# Mutating a nanobody against a blue copper protein

A leucine, set in a loop near several acidic side chains, marks this site on a blue (type 1) copper domain-containing protein from Hyphomicrobiales. Every structure and binding outcome here comes from computer prediction, and none from an assay.

Target sequence: MVVIDQIDRMFDRKAVAMEKGDTLRFTNRDEFLHQIYVETDGFSFDSDEQAPGEVIDVTFPRQGDYEVRCGIHPRMSLAVSVE

Starting nanobody: QVQLQESGGGLVQAGGSLRLSCAASGYTFILSIMGWYRQAPGKEREFVAAIKRSGSAVYADSVKGRFTISRDNAKNTVYLQMNSLKPEDTAVYYCAAYDRYRRSISYWGQGTQVTVSS

Predicted starting complex, target first:
Amino acid sequence: MVVIDQIDRMFDRKAVAMEKGDTLRFTNRDEFLHQIYVETDGFSFDSDEQAPGEVIDVTFPRQGDYEVRCGIHPRMSLAVSVE
Amino acid sequence: QVQLQESGGGLVQAGGSLRLSCAASGYTFILSIMGWYRQAPGKEREFVAAIKRSGSAVYADSVKGRFTISRDNAKNTVYLQMNSLKPEDTAVYYCAAYDRYRRSISYWGQGTQVTVSS
């Protein structure tokens, strides 16, 4: 499991590498809402509104490259490489 | 504008239960997520539970299985049923609500004390 912080309207890193079946855990360390959103060919995920302090877990089903975005703050993105 | 008022706190022995209430008044149409946070002396405020507009509930790991959040839309009230209370649950509990149009503005109650004795 890899923890990704959301703070100051940013993910705490630009990219992450992981193996199939690993979990990304997204925190919300801001005092406003976030949203974990993935729309990559073959996989969709939408956390809905994420409250401050709520954690969202995402597991990617297949090898490939994915982009995680905040649905509320569209310039936030995280590249995910699943091996 | 929205006002939030918590009630239901108090002193309880370990293993006991309490039910917190948070009544919202004012222009409550604008609210999205409502939830509960807590702050123990010398610690940062931490997330406890939230209920989304959809009715979906989410919980911090430390309370999952013991606490249940619910809402009564007719009364604009959110509840936190706290069972199997432990001394580490001792804190001031705050109700919070978020403006669905601004997404960066939140409303807070004044807090209600929960004390769990061993």
């Amino acid at each position: 499991m890899v923890v990704i912080d959301q703070i100051d309207r940013m993910f705490d890193r630009k990219a992450v590498a992981m193996e199939k079946g690993d979990t990304l855990r997204f925190t919300n360390r801001d005092e406003f809402l976030h949203q974990i959103y993935v729309e990559t060919d073959g996989f969709s995920f939408d956390s809905d509104e994420q409250a401050p302090g709520e954690v969202i877990d995402v597991t990617f089903p297949r090898q490939g490259d994915y982009e995680v975005r905040c649905g509320i703050h569209p310039r936030m993105s995280l590249a995910v490489s699943v091996e | 504008q929205v006002q939030l008022q918590e009630s239901g706190g108090g002193l309880v022995q370990a293993g006991g239960s309490l039910r917190l209430s948070c009544a919202a008044s004012g222009y409550t149409f604008i609210l999205s997520i409502m939830g509960w946070y807590r702050q123990a002396p010398g610690k940062e405020r931490e997330f406890v539970a939230a209920i989304k507009r959809s009715g979906s509930a989410v919980y911090a790991d430390s309370v999952k299985g013991r606490f249940t959040i619910s809402r009564d839309n007719a009364k604009n009230t959110v509840y936190l049923q706290m069972n199997s209370l432990k001394p580490e649950d001792t804190a001031v509990y705050y109700c919070a609500a978020y403006d669905r149009y601004r997404r960066s503005i939140s409303y807070w109650g004044q807090g209600t004390q929960v004390t769990v004795s061993s």

Numbering runs sequentially along each chain, not by an antibody scheme. Mutations are always in the nanobody, and its partner residues are labelled "target". Each design is compared with the parent sequence, the best one so far.

## Arg103 to Ile

Arg103, in CDR3, lies against target Ile72 and shares a backbone hydrogen bond with target Leu33. What does isoleucine do here?

Prediction: The effect is negative, and no reliable binding pose emerges. Isoleucine could make the same backbone bond, so the contacts leave this unexplained.

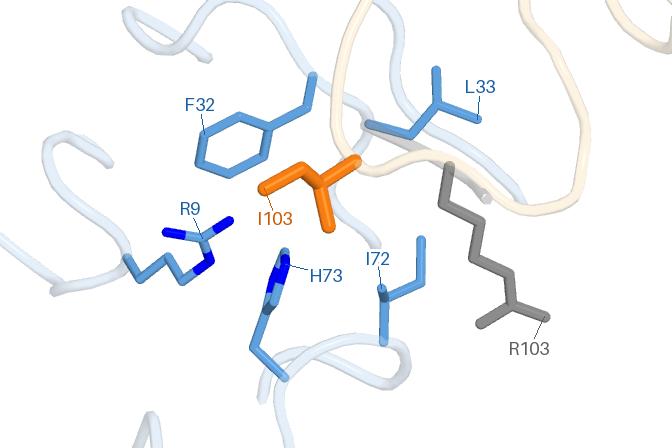
Arg103 to Ile, overlaid on the parent's pose near target Leu33 and Ile72, with the old side chain gray, the new orange and the target blue. Each close-up shows one of several predicted models, with close polar atoms joined by dashes; a bond that most other predictions lack is treated as absent in the text.

## Ile33 to Val, Lys52 to Arg, Ile105 to Leu

Ile33 (CDR1) touches target Leu33 and Ala51, and Ile105 has no stable partner. Lys52 (CDR2) bonds to the backbone of target Ser47 and Glu49 and pairs with target Glu54. How do three conservative mutations fare?

Prediction: The modelled interface improves greatly, making this the parent sequence. Val33 meets target Leu33 and Glu49. Arg52 keeps lysine's bonds and adds packing against target Asp48 and Glu49, while the unchanged Arg100 gains bonds to target Gln35, Glu49 and Gly71. Arginine's broad, positive tip probably suits this acidic loop, though the credit cannot be divided.

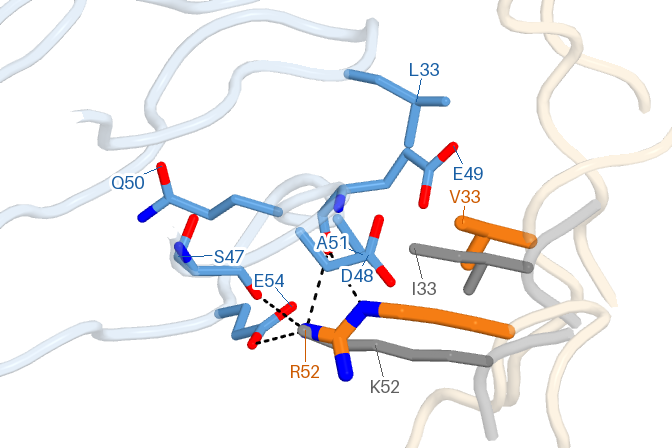
Lys52 to Arg and Ile33 to Val beside target Leu33, Asp48, Glu49 and Glu54.

## Val33 to Ile, Arg52 to Lys, Ser54 to Asp

Val33 touches target Leu33 and Glu49, Arg52 holds the acidic loop, and Ser54 has no lasting contact. What follows two reversions and an added acid?

Prediction: Predicted affinity falls sharply. Ile33 touches only target Ala51, Lys52 keeps only its salt bridge, and Arg100 loses its bonds. Asp54 finds no partner and may be repelled by the acidic surface.

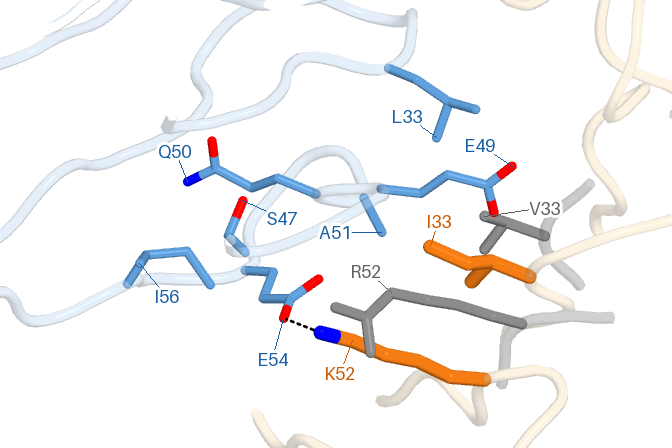
Arg52 to Lys and Val33 to Ile near target Glu49, Ala51 and Glu54.

## Val33 to Trp, Arg52 to Lys, Tyr98 to Phe

Val33 and Tyr98 (CDR3) both touch target Leu33, Tyr98 also meets target Pro52, and Arg52 pairs with target Glu54. How does this combination fare?

Prediction: It is predicted to be severely damaging, with no dependable pose. Tryptophan may be too large for valine's place.

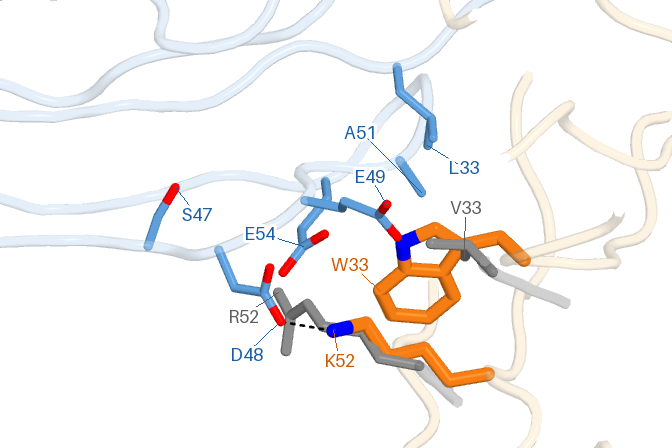
Arg52 to Lys and Val33 to Trp near target Leu33 and Glu49.

## Phe29 to Ser, Val33 to Trp, Arg52 to Lys

Phe29 has no steady partner, while Val33 and Arg52 both meet target Glu49. What happens with Tyr98 left intact?

Prediction: The effect is again strongly negative, and the pose uncertain. Suspicion falls on the shared Trp33 and Lys52, without separating them.

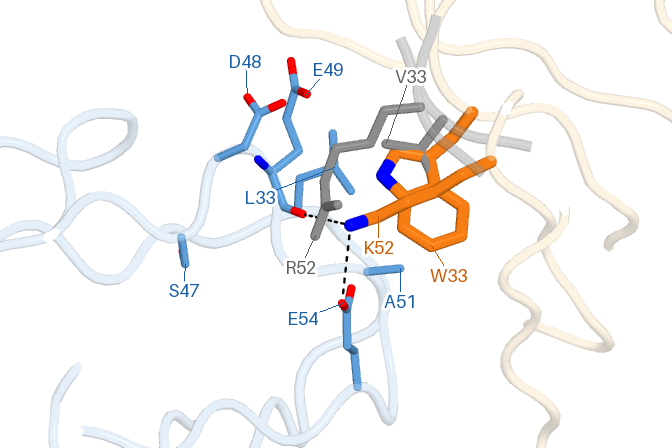
Arg52 to Lys and Val33 to Trp beside target Leu33 and Glu54.

## Ser32 to His, Val33 to Ile, Val58 to Thr

Ser32 grazes target Leu33 and Glu49, Val33 packs against both, and Val58 rests on target Glu54. What do these mutations bring?

Prediction: The modelled interface deteriorates. Thr58 hydrogen-bonds to target Glu54 and Ile33 adds target Ala51, but Arg52 and Arg100 both lose hydrogen bonds. The larger side chains may nudge these arginines out of place.

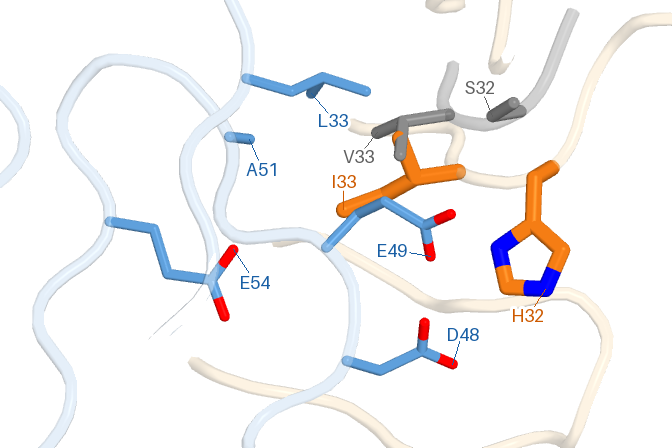
Val33 to Ile and Ser32 to His near target Leu33, Glu49 and Ala51.

## Tyr98 to Phe, Arg100 to Tyr, Ser106 to Tyr

Tyr98 covers target Leu33 and Pro52, and Ser106 brushes target Glu31. Arg100 engages target Gln35, Glu49, Gly71 and Ile72. How does a more aromatic CDR3 perform?

Prediction: Predicted affinity falls steeply. Phe98 keeps its packing and Tyr106 only skims the surface. Tyr100 holds no contact, so losing arginine's charge and reach is the likeliest cause.

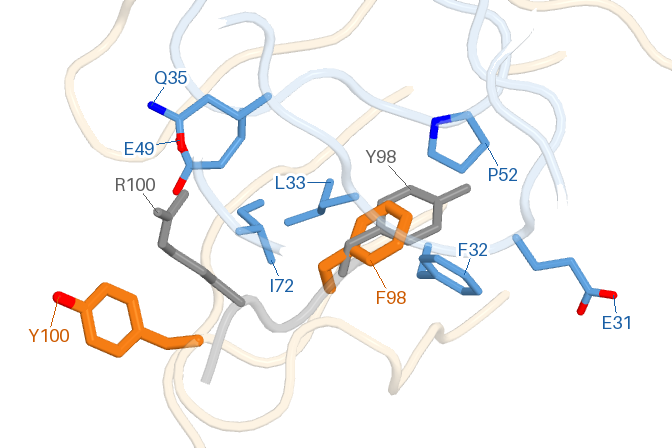
Tyr98 to Phe and Arg100 to Tyr near target Leu33, Gln35, Glu49 and Pro52.

## Ser32 to Gly, Arg52 to Tyr, Tyr98 to Met

Ser32 makes faint contact, Arg52 pairs with target Glu54, and Tyr98 covers target Leu33 and Pro52. What comes of mutating all three CDRs?

Prediction: The effect is strongly negative, with no trustworthy pose. Removing both a salt bridge and a packing ring could explain it.

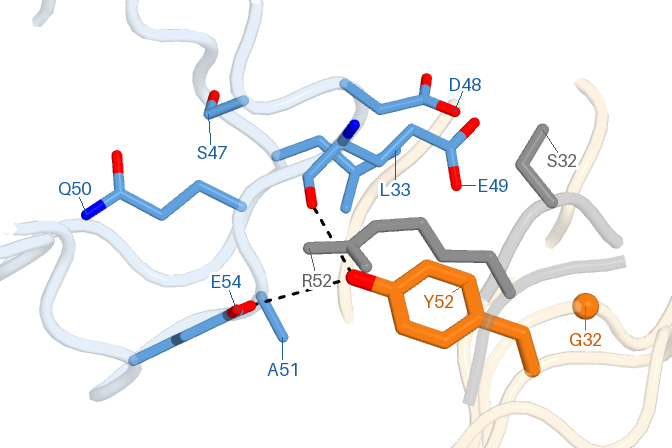
Arg52 to Tyr and Ser32 to Gly near target Asp48, Glu49 and Glu54.

## Val58 to Asn

Val58 leans on target Glu54, in a strand. What does an amide do instead?

Prediction: Predicted affinity rises, and this becomes the parent sequence. Asn58 keeps the packing and hydrogen-bonds to target Glu54 and the backbone of target Val55, probably satisfying polar groups that valine cannot. Elsewhere, Ser54 bonds to target Asp48 and Asp61 pairs with target Arg25.

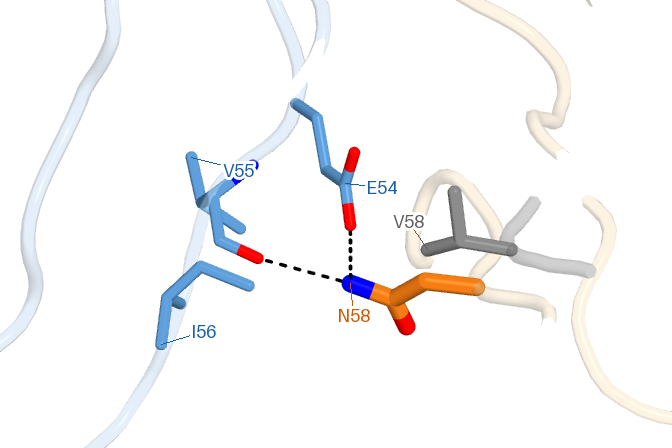
Val58 to Asn beside target Glu54, Val55 and Ile56.

## Arg52 to His, Tyr98 to Trp, Arg103 to His

Arg52 engages target Asp48, Glu49 and Glu54, and Tyr98 covers target Leu33 and Pro52. Arg103 now rests on target Phe32, near the like-charged target Arg9. What do three new rings do?

Prediction: The set is predicted to be tolerated, and the parent stays. His52 hydrogen-bonds to target Glu54, Trp98 adds target Ala51, and His103 meets target Leu33 and Ile72. These contacts may offset the lost salt bridges at positions 52 and 100.

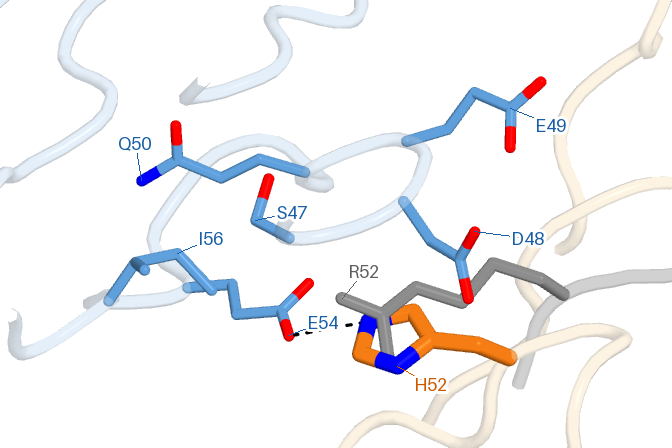
Arg52 to His near target Asp48, Glu49 and Glu54.

## Ser32 to His, Val33 to Ile, Arg52 to Lys

Ser32 grazes target Glu49, Val33 packs against it, and Arg52 bonds to its backbone. How does this trio fare?

Prediction: The modelled interface deteriorates markedly. His32 bonds to target Glu49, but Ile33 touches only target Ala51 and Lys52 only target Asp48. Restoring Ile33 and Lys52 together again appears to loosen the hold on the acidic loop.

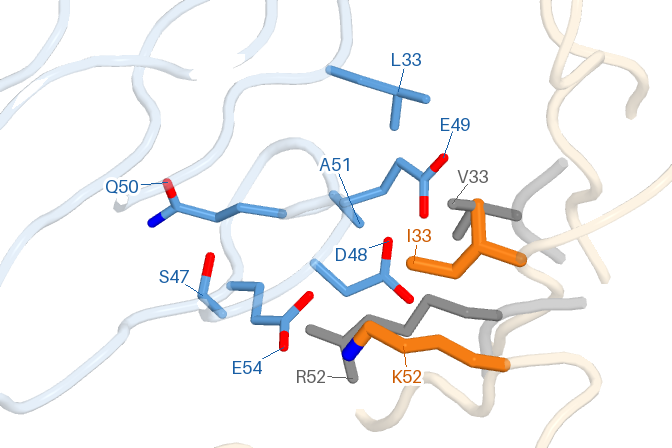
Arg52 to Lys and Val33 to Ile beside target Asp48, Glu49 and Ala51.

## Asn58 to Ile, Arg100 to Tyr, Arg103 to His

Asn58 bonds to target Glu54 and Val55, Arg100 pairs with target Glu49, and Arg103 touches target Phe32. What happens with less polar replacements?

Prediction: The design is predicted to be highly damaging. Ile58 merely packs, Tyr100 again lacks a partner, and His103 touches target Ile72. The lost bonds at 58 and 100 are the probable cost.

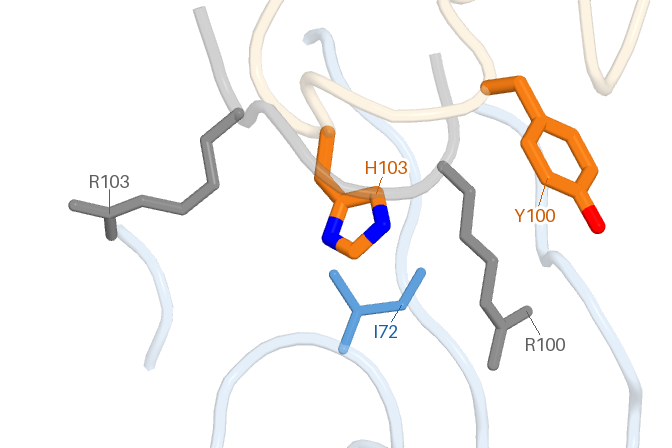
Arg103 to His and Arg100 to Tyr near target Ile72, with the old binder overlaid on the new pose.

## Arg52 to Lys, Ser54 to Asp, Arg103 to Lys

Arg52 and Ser54 both contact target Asp48, and Arg103 touches target Phe32. What do two lysines and an aspartate do?

Prediction: Predicted affinity falls, and the pose shifts. Lys103 pairs with target Asp48, but Asp54 has no partner and framework Tyr37 leaves target Pro52. Repulsion between aspartates may contribute.

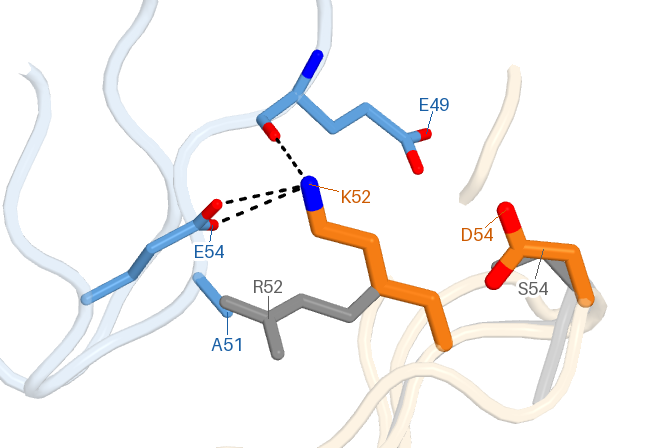
Arg52 to Lys and Ser54 to Asp near target Glu49 and Glu54, with the old binder overlaid on the new pose.

## Tyr98 to Phe

Tyr98 lies against target Leu33 and Pro52. Does its hydroxyl matter?

Prediction: The mutation is predicted to be tolerated, leaving the parent in place. Phe98 keeps both contacts, suggesting that the ring does the work.

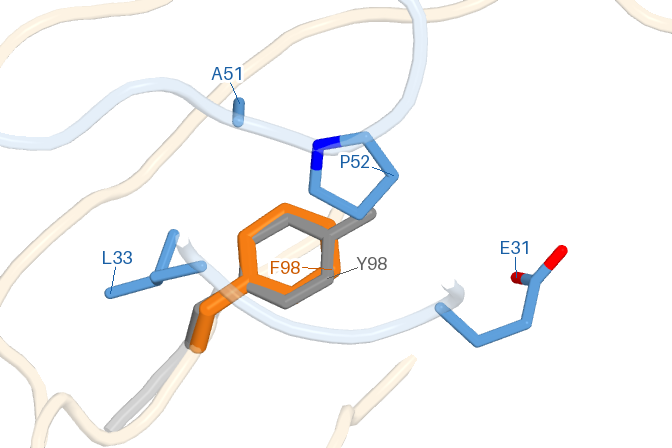
Tyr98 to Phe beside target Leu33 and Pro52.

## Ser32 to Asp, Tyr98 to Arg, Arg100 to Lys

Ser32 grazes target Glu49, Arg100 pairs with it, and Tyr98 covers target Leu33 and Pro52. What does rearranging the charges do?

Prediction: The effect is strongly negative, and no convincing pose forms. An acid beside a glutamate and a charge on a nonpolar patch are both plausible causes.

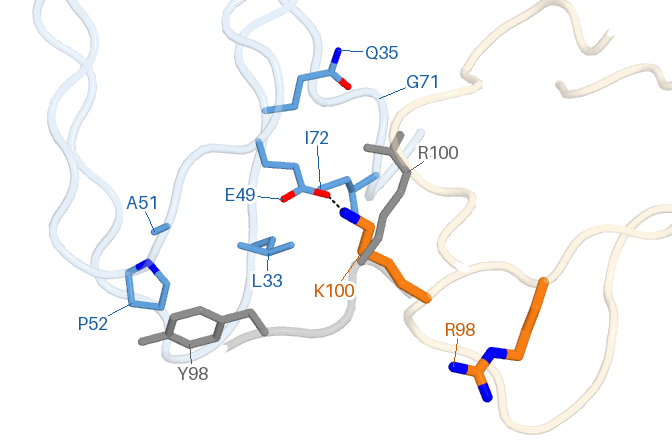
Arg100 to Lys and Tyr98 to Arg near target Leu33, Glu49 and Pro52.

## Ser32 to His, Arg103 to Pro, Ser106 to Arg

Ser32 makes little contact, Ser106 has no steady partner, and Arg103 touches target Phe32 near target Arg9. What follows these mutations?

Prediction: The design is predicted to be advantageous and becomes the parent sequence. Arg106 forms a salt bridge and a backbone hydrogen bond with target Glu31. Pro103 still touches target Phe32, and His32 only grazes target Glu49. The new ion pair and reduced repulsion may both help.

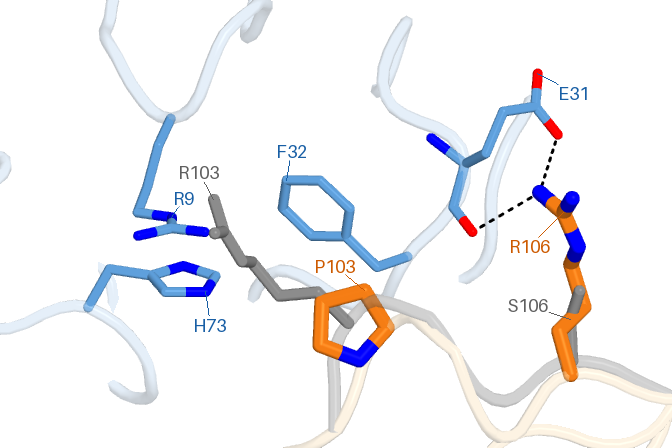
Arg103 to Pro and Ser106 to Arg near target Arg9, Glu31 and Phe32.

## Tyr98 to Trp, Asp99 to Asn, Arg100 to Pro

Tyr98 packs against target Leu33, Asp99 brushes it, and Arg100 bonds to target Gln35, Glu49 and Gly71. How does this CDR3 perform?

Prediction: The modelled interface deteriorates. Trp98 adds target Ala51, but Asn99 and Pro100 hold no contacts. The extra packing apparently cannot replace the arginine.

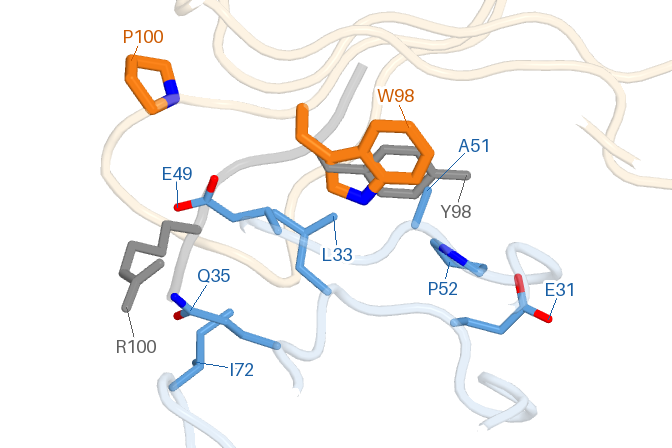
Tyr98 to Trp and Arg100 to Pro near target Leu33, Gln35 and Glu49.

## Ser54 to Arg, Asn58 to Thr, Tyr98 to Gly

Ser54 bonds to target Asp48, Asn58 to target Glu54 and Val55, and Tyr98 covers target Leu33 and Pro52. What is the combined effect?

Prediction: Predicted affinity falls sharply. Arg54 and Gly98 find no partners, and Thr58 misses target Val55. Losing the ring probably matters, though it is not isolated.

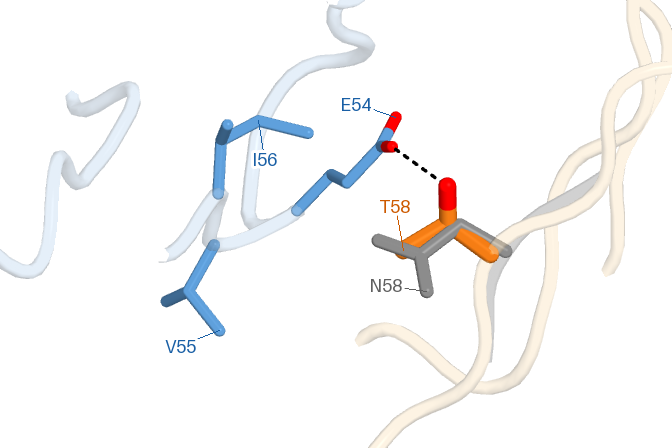
Asn58 to Thr beside target Glu54 and Val55.

## His32 to Tyr

His32 just reaches target Glu49. Does a larger ring change anything?

Prediction: Predicted affinity is essentially unchanged, and His32 stays. Tyr32 makes the same faint contact, suggesting a peripheral position.

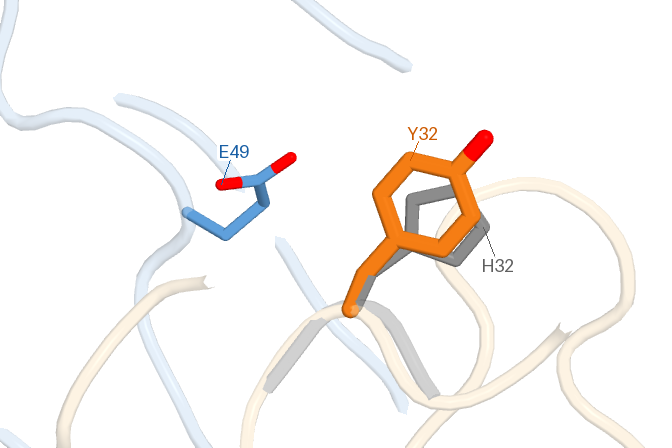
His32 to Tyr near target Glu49.

## What this target wants

The best design carries His32, Val33, Arg52, Asn58, Pro103, Leu105 and Arg106. Its modelled interface is confident and greatly improved over the start.

Final nanobody: QVQLQESGGGLVQAGGSLRLSCAASGYTFILHVMGWYRQAPGKEREFVAAIRRSGSANYADSVKGRFTISRDNAKNTVYLQMNSLKPEDTAVYYCAAYDRYRPSLRYWGQGTQVTVSS

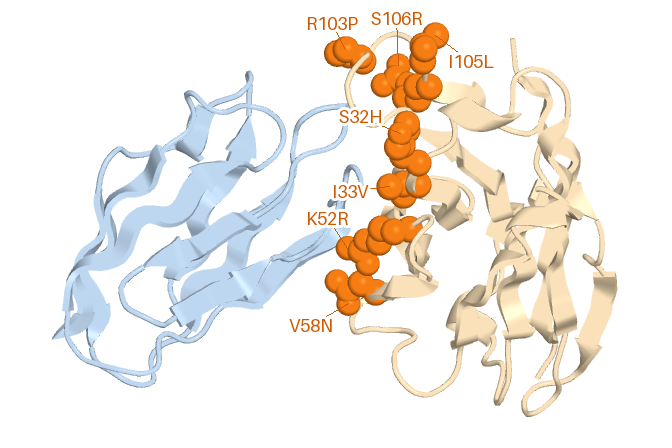
The final complex, with the target pale blue, the nanobody pale orange and mutated side chains as orange spheres.

The predictions favor arginines at nanobody positions 52, 100 and 106, facing target Glu54, Glu49 and Glu31. They favor Asn58 and Ser54 for hydrogen bonds, a compact Val33, and an aromatic ring at 98 over target Leu33 and Pro52. Pro103 rests on target Phe32 without placing a charge near target Arg9. Framework Tyr37, Phe47 and Asp61, never mutated, complete the interface.

The predictions disfavor Ile103 and every design carrying Trp33 or Asp54, returning to Lys52, replacing Arg100 or removing the ring at 98. Apart from Ile103, these appear only alongside other mutations, so their individual costs remain inferences.